# Side-Chain Substitutions in a Nanobody Designed Against a PTS EIIB Domain

The target is a PTS EIIB type-3 domain-containing protein from Vagococcus.

Target sequence, possibly a single domain of the protein: MKKAILIYGPTPILFGIGNNKKLVKAVQTKINEEGLHWEFDFDSTESDPEAILKQGNALIVVLPTLELTFDKSLLPQDQLLQLSSLEYHQNDISRIIAFMKKN

Starting nanobody (VHH), numbered sequentially along the chain: QVKLEESGGGSVQTGGSLRLTCAASGRTFIILEMGWFRQAPGKEREFVSGIDWRVGIPGYADSVKGRFTISRDNAKNTVDLQMNSLKPEDTAIYYCAAQVVVRRGGRLVTENYWGQGTQVTVSS

Predicted complex (target, then binder):
Amino acid sequence: MKKAILIYGPTPILFGIGNNKKLVKAVQTKINEEGLHWEFDFDSTESDPEAILKQGNALIVVLPTLELTFDKSLLPQDQLLQLSSLEYHQNDISRIIAFMKKN
Amino acid sequence: QVKLEESGGGSVQTGGSLRLTCAASGRTFIILEMGWFRQAPGKEREFVSGIDWRVGIPGYADSVKGRFTISRDNAKNTVDLQMNSLKPEDTAIYYCAAQVVVRRGGRLVTENYWGQGTQVTVSS
């Protein structure tokens, strides 16, 4: 069972309440539907790269709102997925699921 | 570090129009998202409209779709909310809000800022 996390920040003010929750639920639903051996959940480390590294996550998904502020330099680059604003607004999880199927 | 100032509120009759403007000012900052919330007396604050700064994608609450239009001016750091076909139920204090990247000490951080609010009153 591999772990993936969503690195998020303050509640987005665009497109209303629960967009982060909608994204997480969509990924969890797709994992269950396709029988993937992954878990996906919110980051619990307060966006701390050193703590994230110690957790042994196999995939780290970063929201577009954190593109400039989340320090990715300490993390394995082949395990990072920076979501674009377009992907986020369209709830497009296809790259996340593709990563999980390939790894 | 960032100040949001609303303008353009006021009173109008049902069916009328108003245009709200919010201007962001301050020291060096980068806007990520900017938009509007509203709060009517006795009700919870609710999302109205917002815009993604980088790609300019707007979003609207269902209750205002087709009547309100949000736009941004990158050069002035402003958003406008054009409110048409106003109804008494649109009566509220309208708050500008922005998610912004600022520098705190030696690092960049994301912060949310709120304006003081501007009253919109729609009479029957």
């Amino acid at each position: 069972m591999k772990k993936a996390i969503l690195i998020y920040g303050p509640t987005p003010i665009l497109f209303g309440i629960g967009n982060n929750k909608k994204l997480v639920k969509a990924v969890q639903t797709k994992i269950n539907e396709e029988g993937l051996h992954w878990e996906f959940d919110f980051d619990s480390t307060e966006s701390d790269p050193e703590a994230i590294l110690k957790q042994g996550n196999a995939l780290i998904v970063v929201l577009p709102t954190l593109e400039l502020t989340f320090d990715k330099s300490l993390l394995p680059q082949d395990q990072l997925l920076q979501l674009s604003s377009l992907e986020y607004h369209q709830n497009d999880i296809s790259r996340i699921i593709a990563f999980m199927k390939k790894n | 570090q960032v100040k949001l100032e609303e303008s353009g509120g006021g009173s109008v009759q049902t069916g009328g129009s108003l245009r709200l403007t919010c201007a962001a000012s301050g020291r060096t900052f980068i806007i990520l998202e900017m938009g509007w919330f509203r709060q009517a007396p006795g009700k919870e604050r609710e999302f109205v409209s917002g815009i993604d700064w980088r790609v300019g994608i707007p979003g609207y609450a269902d209750s205002v779709k087709g009547r309100f239009t949000i736009s941004r001016d990158n050069a002035k750091n402003t958003v406008d909310l054009q409110m048409n076909s106003l109804k008494p139920e649109d009566t509220a204090i309208y708050y500008c809000a922005a998610q912004v990247v600022v520098r705190r000490g030696g690092r960049l951080v994301t912060e949310n800022y709120w304006g003081q609010g501007t009253q919109v009153t729609v009479s029957s």

All structures and effects on binding described here are computed estimates, and none has been measured.

## CDR contacts from Thr65 to His89 of the target

The first design carries D52G in CDR2, where the binder's Asp52 hydrogen-bonds to target Ser85 and His89 and rests against the histidine. The predicted result is weaker binding, so the starting sequence remains the parent. The variant cannot be placed on the target with confidence, which leaves its contacts unknown. Glycine has no side chain to accept hydrogen bonds, and their loss is a plausible cause.

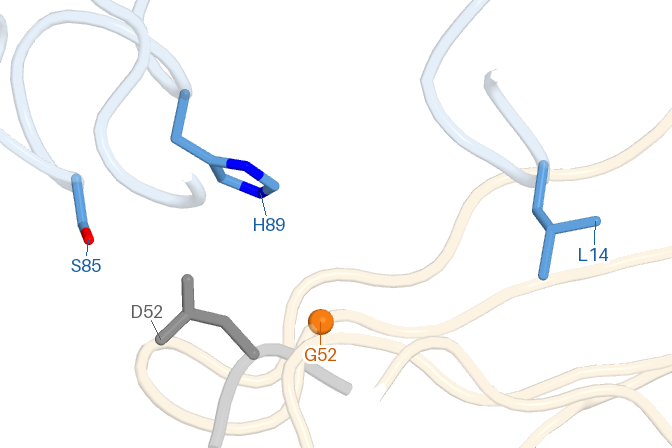
D52G near target Leu14, Ser85 and His89, with the old side chain in gray, the new one in orange and target residues in blue. Only one of the repeated predictions is pictured each time, with dashes for its possible hydrogen bonds; a bond that most other predictions lack is treated as absent in the text.

The next design combines D52Y, at that same polar contact, with L32V in CDR1, where leucine lies against target Thr65. Of parent and variant, the parent is predicted to bind better, and it is kept. Again no reliable complex emerges. Tyrosine may be too bulky for the aspartate's site, or valine too short to reach Thr65, but the effects cannot be separated.

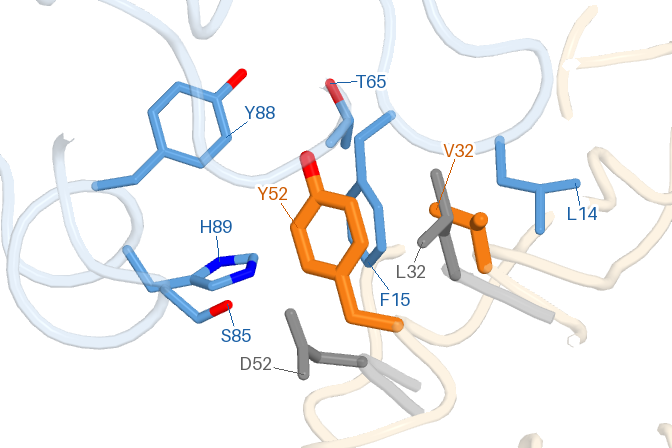
D52Y and L32V near target Phe15, Thr65, Ser85 and His89.

V101Y replaces a CDR3 valine that sits against target Thr69. According to the structural model, the substitution decreases binding, and it is dropped. The variant's position on the target is too uncertain to assign contacts, although an aromatic ring may simply need more room than the valine occupies.

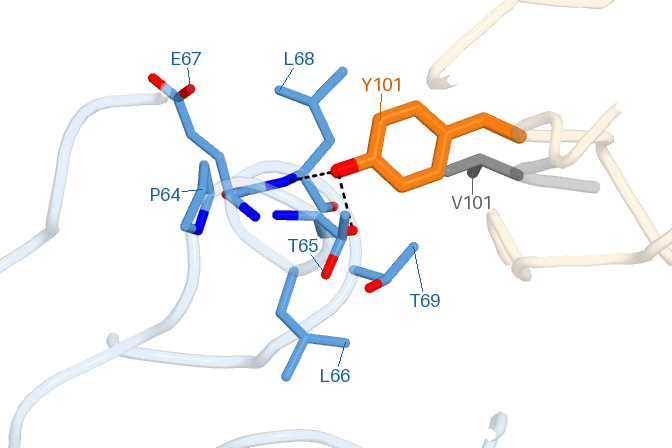
V101Y beside the target segment from Pro64 to Thr69.

R54D and L108R are made together. Arg54 in CDR2 forms a salt bridge with target Glu67, while Leu108 in CDR3 only grazes target Leu68 and Thr69. The double variant is predicted to roughly match the parent and is not adopted. Asp54 gives up the salt bridge to touch and hydrogen-bond to target Ser85, and Arg108 stays peripheral. Elsewhere, binder Glu33 and Ala97 gain contact with target Ile17 and Phe15, respectively. Either the salt bridge contributes little or the new contacts offset its loss.

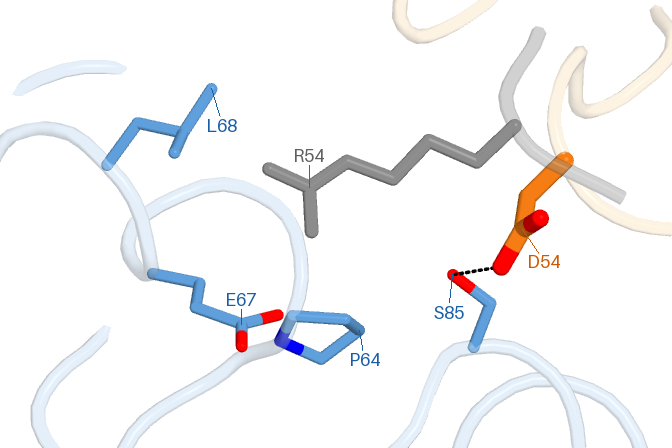
R54D near target Glu67, Leu68 and Ser85.

## The Phe15 and Thr69 loops of the target

G50E adds a side chain at a CDR2 position that has no consistent contact with the target. The expected result is better binding, and this design becomes the parent. Glu50 lies against target Phe15. Although glutamate is charged, its methylene groups can cover part of an aromatic ring, so the gain probably comes from filling space that glycine leaves empty.

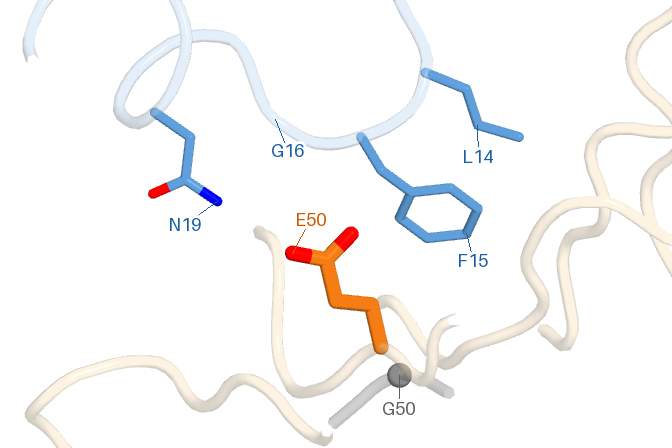
G50E beside target Leu14, Phe15, Gly16 and Asn19.

The following design pairs G59E with T110I. Gly59 in CDR2 makes no lasting target contact, whereas Thr110 in CDR3 hydrogen-bonds to target Thr69 and, through backbone, to target Thr11. Of the two designs, the variant is the better predicted binder, and both substitutions are carried forward. Glu59 reaches target Asn19 and His89, whose side chains can donate hydrogen bonds to a carboxylate. Ile110 trades the threonine's hydrogen bonds for nonpolar contact with target Leu66 and Thr69. Both changes are chemically reasonable, but neither can be credited alone.

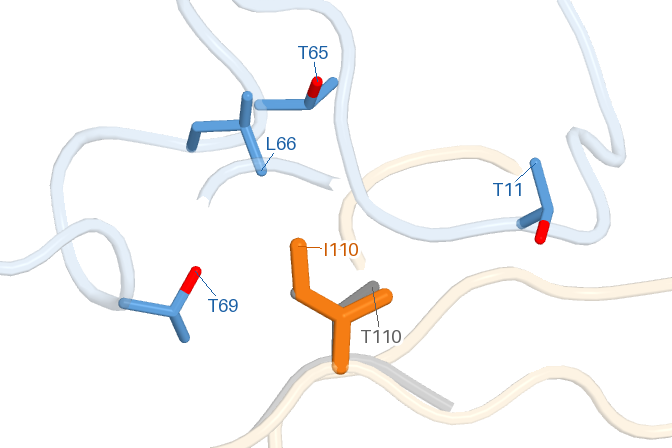
T110I among target Thr11, Thr65, Leu66 and Thr69.

G35R places a long, charged side chain in CDR1, where the glycine only brushes target Phe15. The model indicates a large decrease in binding, and the parent stands. Arg35 reaches target Ile13, but binder Glu33 and Phe37 lose contact with target Phe15, and binder Ala97 loses target Leu14. The arginine appears to crowd this hydrophobic loop out of its place on the nanobody.

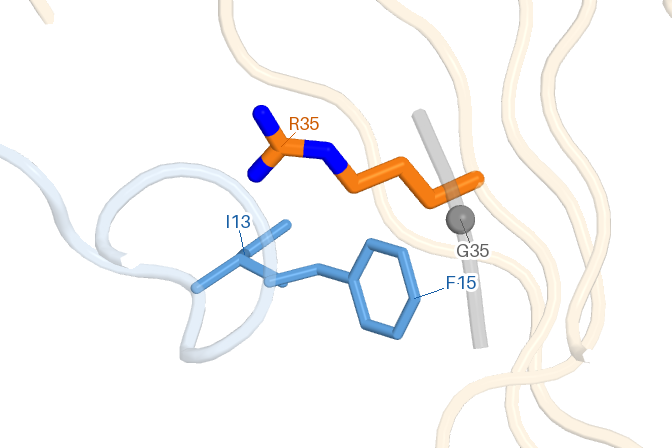
G35R near target Ile13 and Phe15.

## The CDR2 tip and CDR1

R54T and V55Y alter neighbouring CDR2 residues. In the current parent, Arg54 makes only a glancing contact with target Ser85, while Val55 rests against it. This variant is predicted to underperform the parent and is set aside. Thr54 remains marginal, and Tyr55 extends from target Ser85 to Leu86. Hydrogen bonds from binder Asp52 to target His89 and from binder Asn112 to the target Pro12 backbone disappear. The large ring may shift the binder, although the threonine could also contribute.

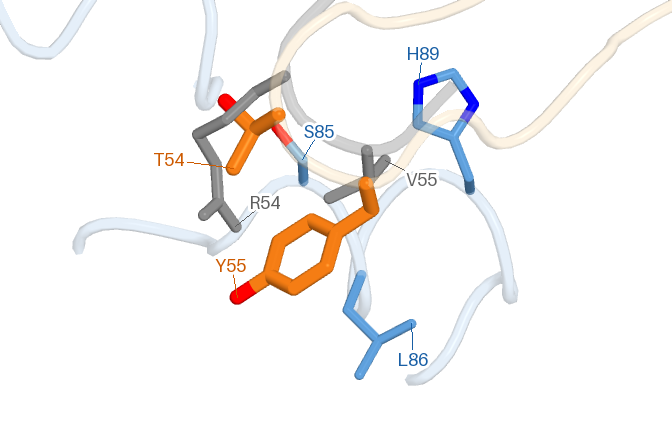
V55Y and R54T near target Ser85, Leu86 and His89.

R54K and V55I change the same two residues beside target Ser85 more conservatively. The prediction is essentially no change in binding, and the parent is retained. Lys54 skims target Glu67 and Ser85, and Ile55 contacts Ser85 and Leu86. Binder Asp52 again loses its hydrogen bond to target His89, so that loss alone is unlikely to explain the previous result. Preserving charge at position 54 and aliphatic character at 55 seems to be tolerated.

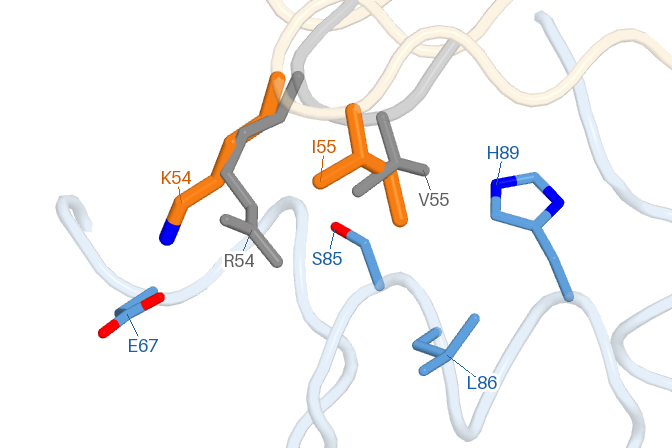
V55I and R54K near target Glu67, Ser85, Leu86 and His89.

L32T makes the CDR1 residue lying on target Thr65 smaller and more polar. Neither parent nor variant is clearly the better predicted binder, so leucine stays. Thr32 preserves the contact with Thr65. Binder Glu50 gains a hydrogen bond to the target Gly16 backbone, while binder Asn112 loses its bond to that of Pro12. The full length of leucine does not appear necessary here.

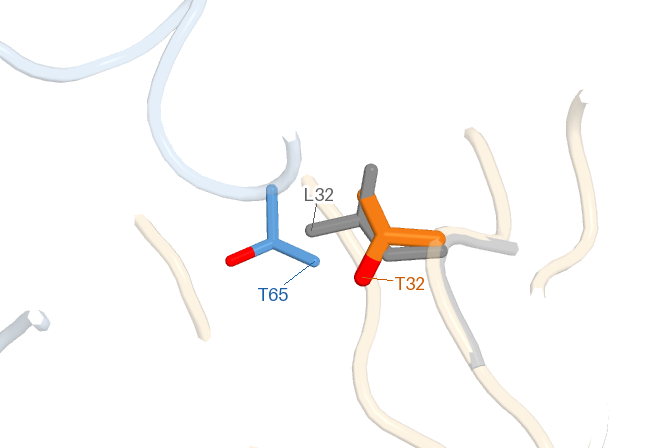
L32T against target Thr65.

E33Y changes the adjacent CDR1 residue, a glutamate in contact with target Phe15 and Thr65. According to the model, it greatly increases binding, and the variant becomes the parent. Tyr33 touches the same target residues, binder Glu50 gains the hydrogen bond to the target Gly16 backbone, and binder Ala97 loses contact with target Leu14. Since that hydrogen bond also appears with L32T to no net benefit, the likelier explanation is the ring itself. It offers Phe15 a broad aromatic surface and removes a charge from a largely nonpolar contact.

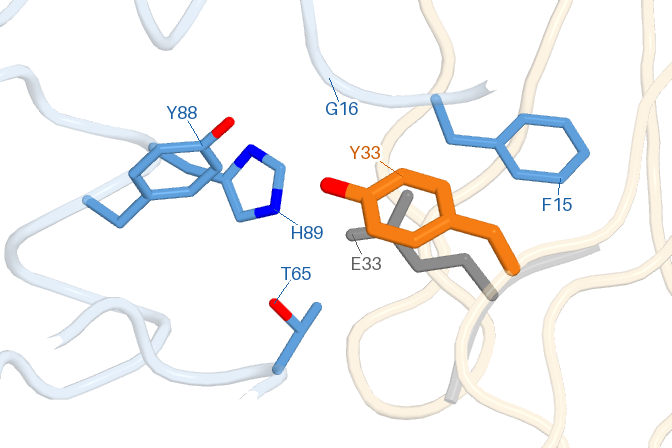
E33Y among target Phe15, Gly16, Thr65, Tyr88 and His89.

## Around target His89 and Phe15

V55N puts an amide in place of the CDR2 valine, which now only lightly touches target Ser85 and His89. The variant is expected to bind far less well than the parent and is discarded. Asn55 does form a hydrogen bond to Ser85, and the contacts do not explain so large a penalty. An added hydrogen bond is no guarantee of a better prediction.

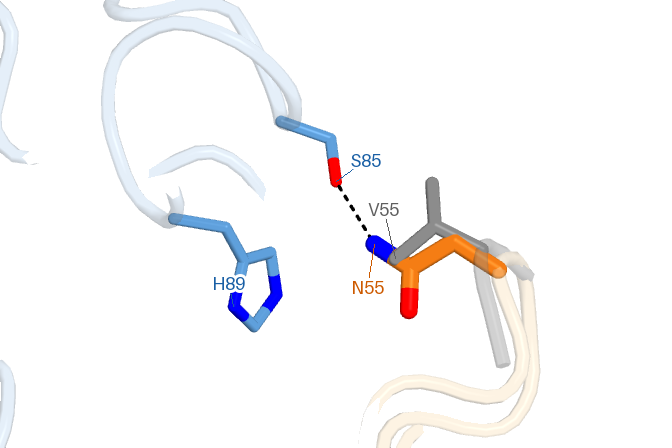
V55N beside target Ser85 and His89.

G35L introduces a hydrophobic side chain at the CDR1 glycine on the edge of target Phe15. Much weaker binding is predicted, and glycine is kept. Leu35 contacts target Leu14 and Ile17, binder Phe47 meets target Gly16, and binder Tyr33 touches and hydrogen-bonds to target His89. However, Tyr33 and binder Glu50 both lose Phe15, and binder Phe37 loses Leu14. Because an uncharged residue also disturbs this loop, bulk is the probable difficulty at position 35.

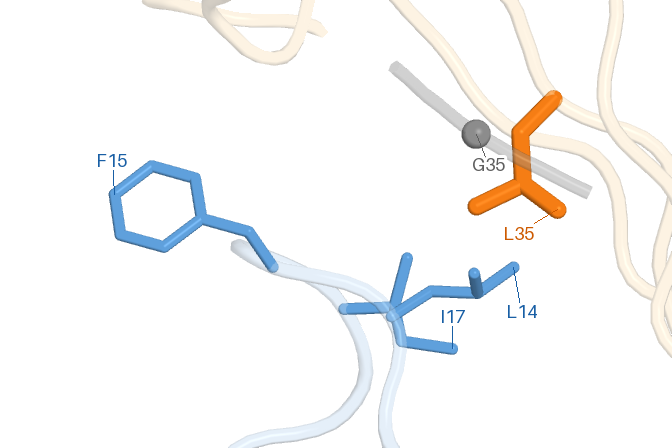
G35L near target Leu14, Phe15 and Ile17.

D52S shortens and neutralises the CDR2 aspartate that touches and hydrogen-bonds to target His89. Of the two, the parent is predicted to bind better, so Asp52 remains. Ser52 keeps both kinds of interaction, and binder Val55 now rests on His89 as well, so the contacts do not account for the decline. A carboxylate may be a stronger partner for histidine than a hydroxyl, which would fit the earlier results with glycine and tyrosine.

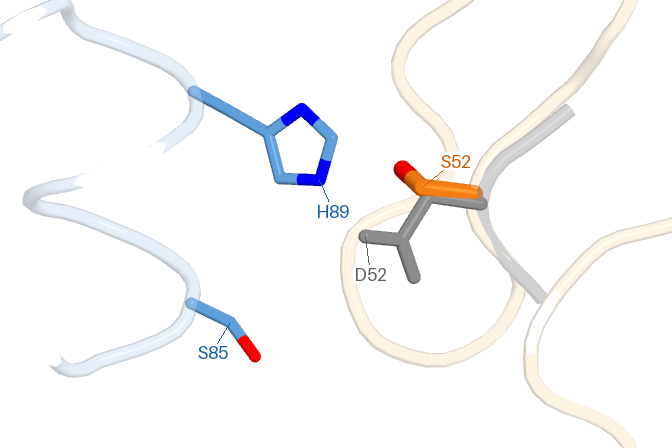
D52S beside target Ser85 and His89.

G35R is next made in the Tyr33 parent, where Gly35 still only brushes target Phe15. The model gives a large decrease in binding, and the parent is unchanged. Arg35 itself scarcely reaches Phe15. Binder Tyr33 leaves that ring to touch and hydrogen-bond to target His89, and binder Asp52 gains a bond to target Ser85. Meanwhile, binder Glu50 and Glu59 lose their hydrogen bonds to target Gly16 and Asn19, respectively. As before, a bulky residue here seems to displace its neighbours from the Phe15 loop.

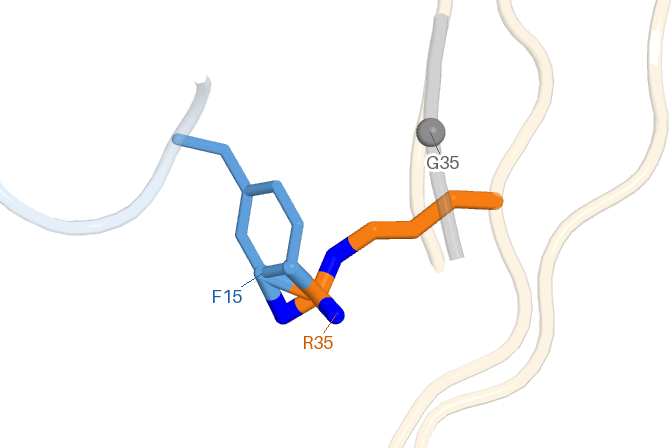
G35R beside target Phe15.

Y33M and E50D together alter two binder residues that contact target Phe15. Tyr33 also touches target Thr65, and Glu50 hydrogen-bonds to the target Gly16 backbone. The resulting design is predicted to fall short of the parent and is not taken forward. Both new residues still meet Phe15, and binder Asp52 gains a hydrogen bond to target Ser85, but Met33 loses Thr65 and Asp50 loses Gly16. The missing ring, the shorter acid or both may be responsible.

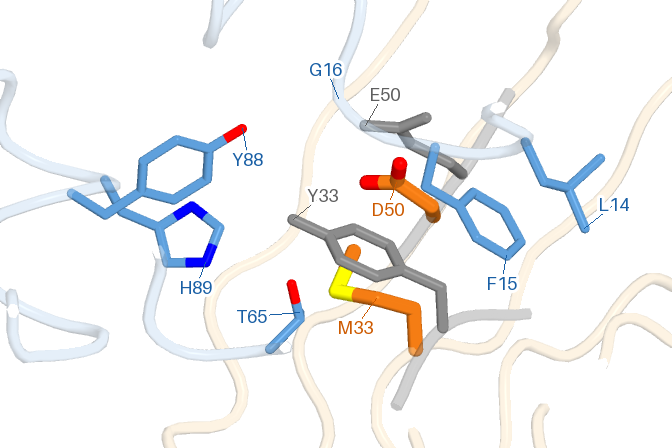
Y33M and E50D near target Leu14, Phe15, Gly16 and Thr65.

## CDR3 beside target Thr69

V109W enlarges a CDR3 residue that has only fleeting contact with target Thr69. The expected effect on binding is negligible, and valine is retained. Trp109 is just as peripheral, so its extra surface probably lies away from the target.

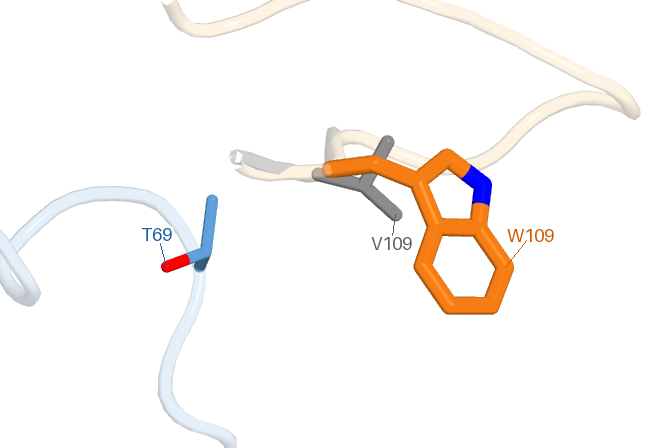
V109W near target Thr69.

I110F replaces the neighbouring isoleucine, which lies against target Leu66 and Thr69. Between parent and variant, the prediction favors the parent, which is kept. Phe110 still touches Leu66 and reaches target Pro10 and Thr65, but it leaves Thr69. The flat ring seems to fit this site less well than a compact, branched side chain.

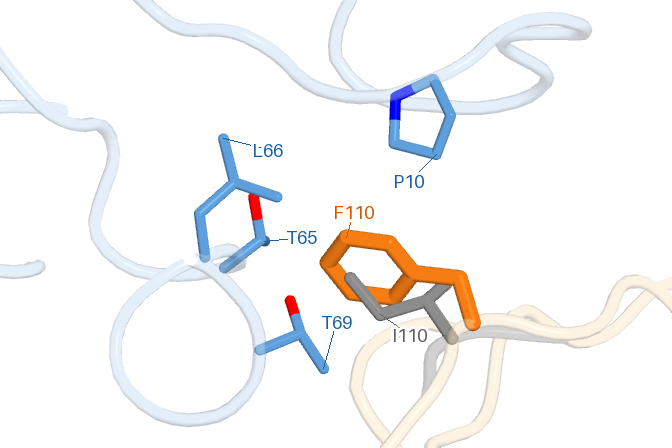
I110F among target Pro10, Thr65, Leu66 and Thr69.

## What the target asks of a binder

The best design overall carries E33Y, G50E, G59E and T110I. Its interface is modelled with confidence, and it is predicted to bind far better than the starting nanobody.

Final sequence: QVKLEESGGGSVQTGGSLRLTCAASGRTFIILYMGWFRQAPGKEREFVSEIDWRVGIPEYADSVKGRFTISRDNAKNTVDLQMNSLKPEDTAIYYCAAQVVVRRGGRLVIENYWGQGTQVTVSS

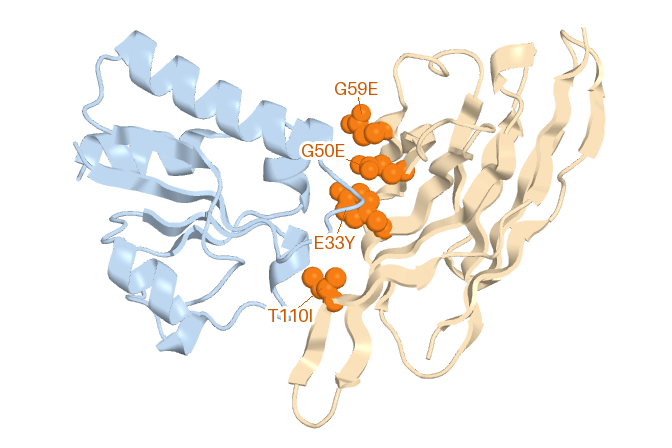
The final complex, with the target in pale blue, the binder in pale orange and the side chains that differ from the start as orange spheres.

The predictions favor a binder that encloses target Leu14 and Phe15. Binder Tyr33, Phe37, Glu50, Ala97 and Gln99 surround the phenylalanine, while Phe37, Asn112 and Trp114 meet the leucine. An aromatic ring is preferred at position 33, and glutamate suits position 50, where it covers Phe15 and reaches the target Gly16 backbone. Position 35 is best left as glycine, apparently to give the loop room.

Around this centre, the favored design pairs binder Asp52 with target His89, supported by binder Ile57, and binder Glu59 with target Asn19. Binder Asn112 also hydrogen-bonds to the target Pro12 backbone. Target Thr65, Leu66 and Thr69 are served by modestly sized side chains: leucine or threonine at binder position 32, valine at 101 and isoleucine at 110.

The predictions argue against bulk at binder position 35, aromatic rings at 101 and 110, asparagine at 55 and replacement of Asp52. Positions 54, 108 and 109 tolerate some change but show no gain. Above all, they disfavor new contacts made at the cost of the packing around target Phe15.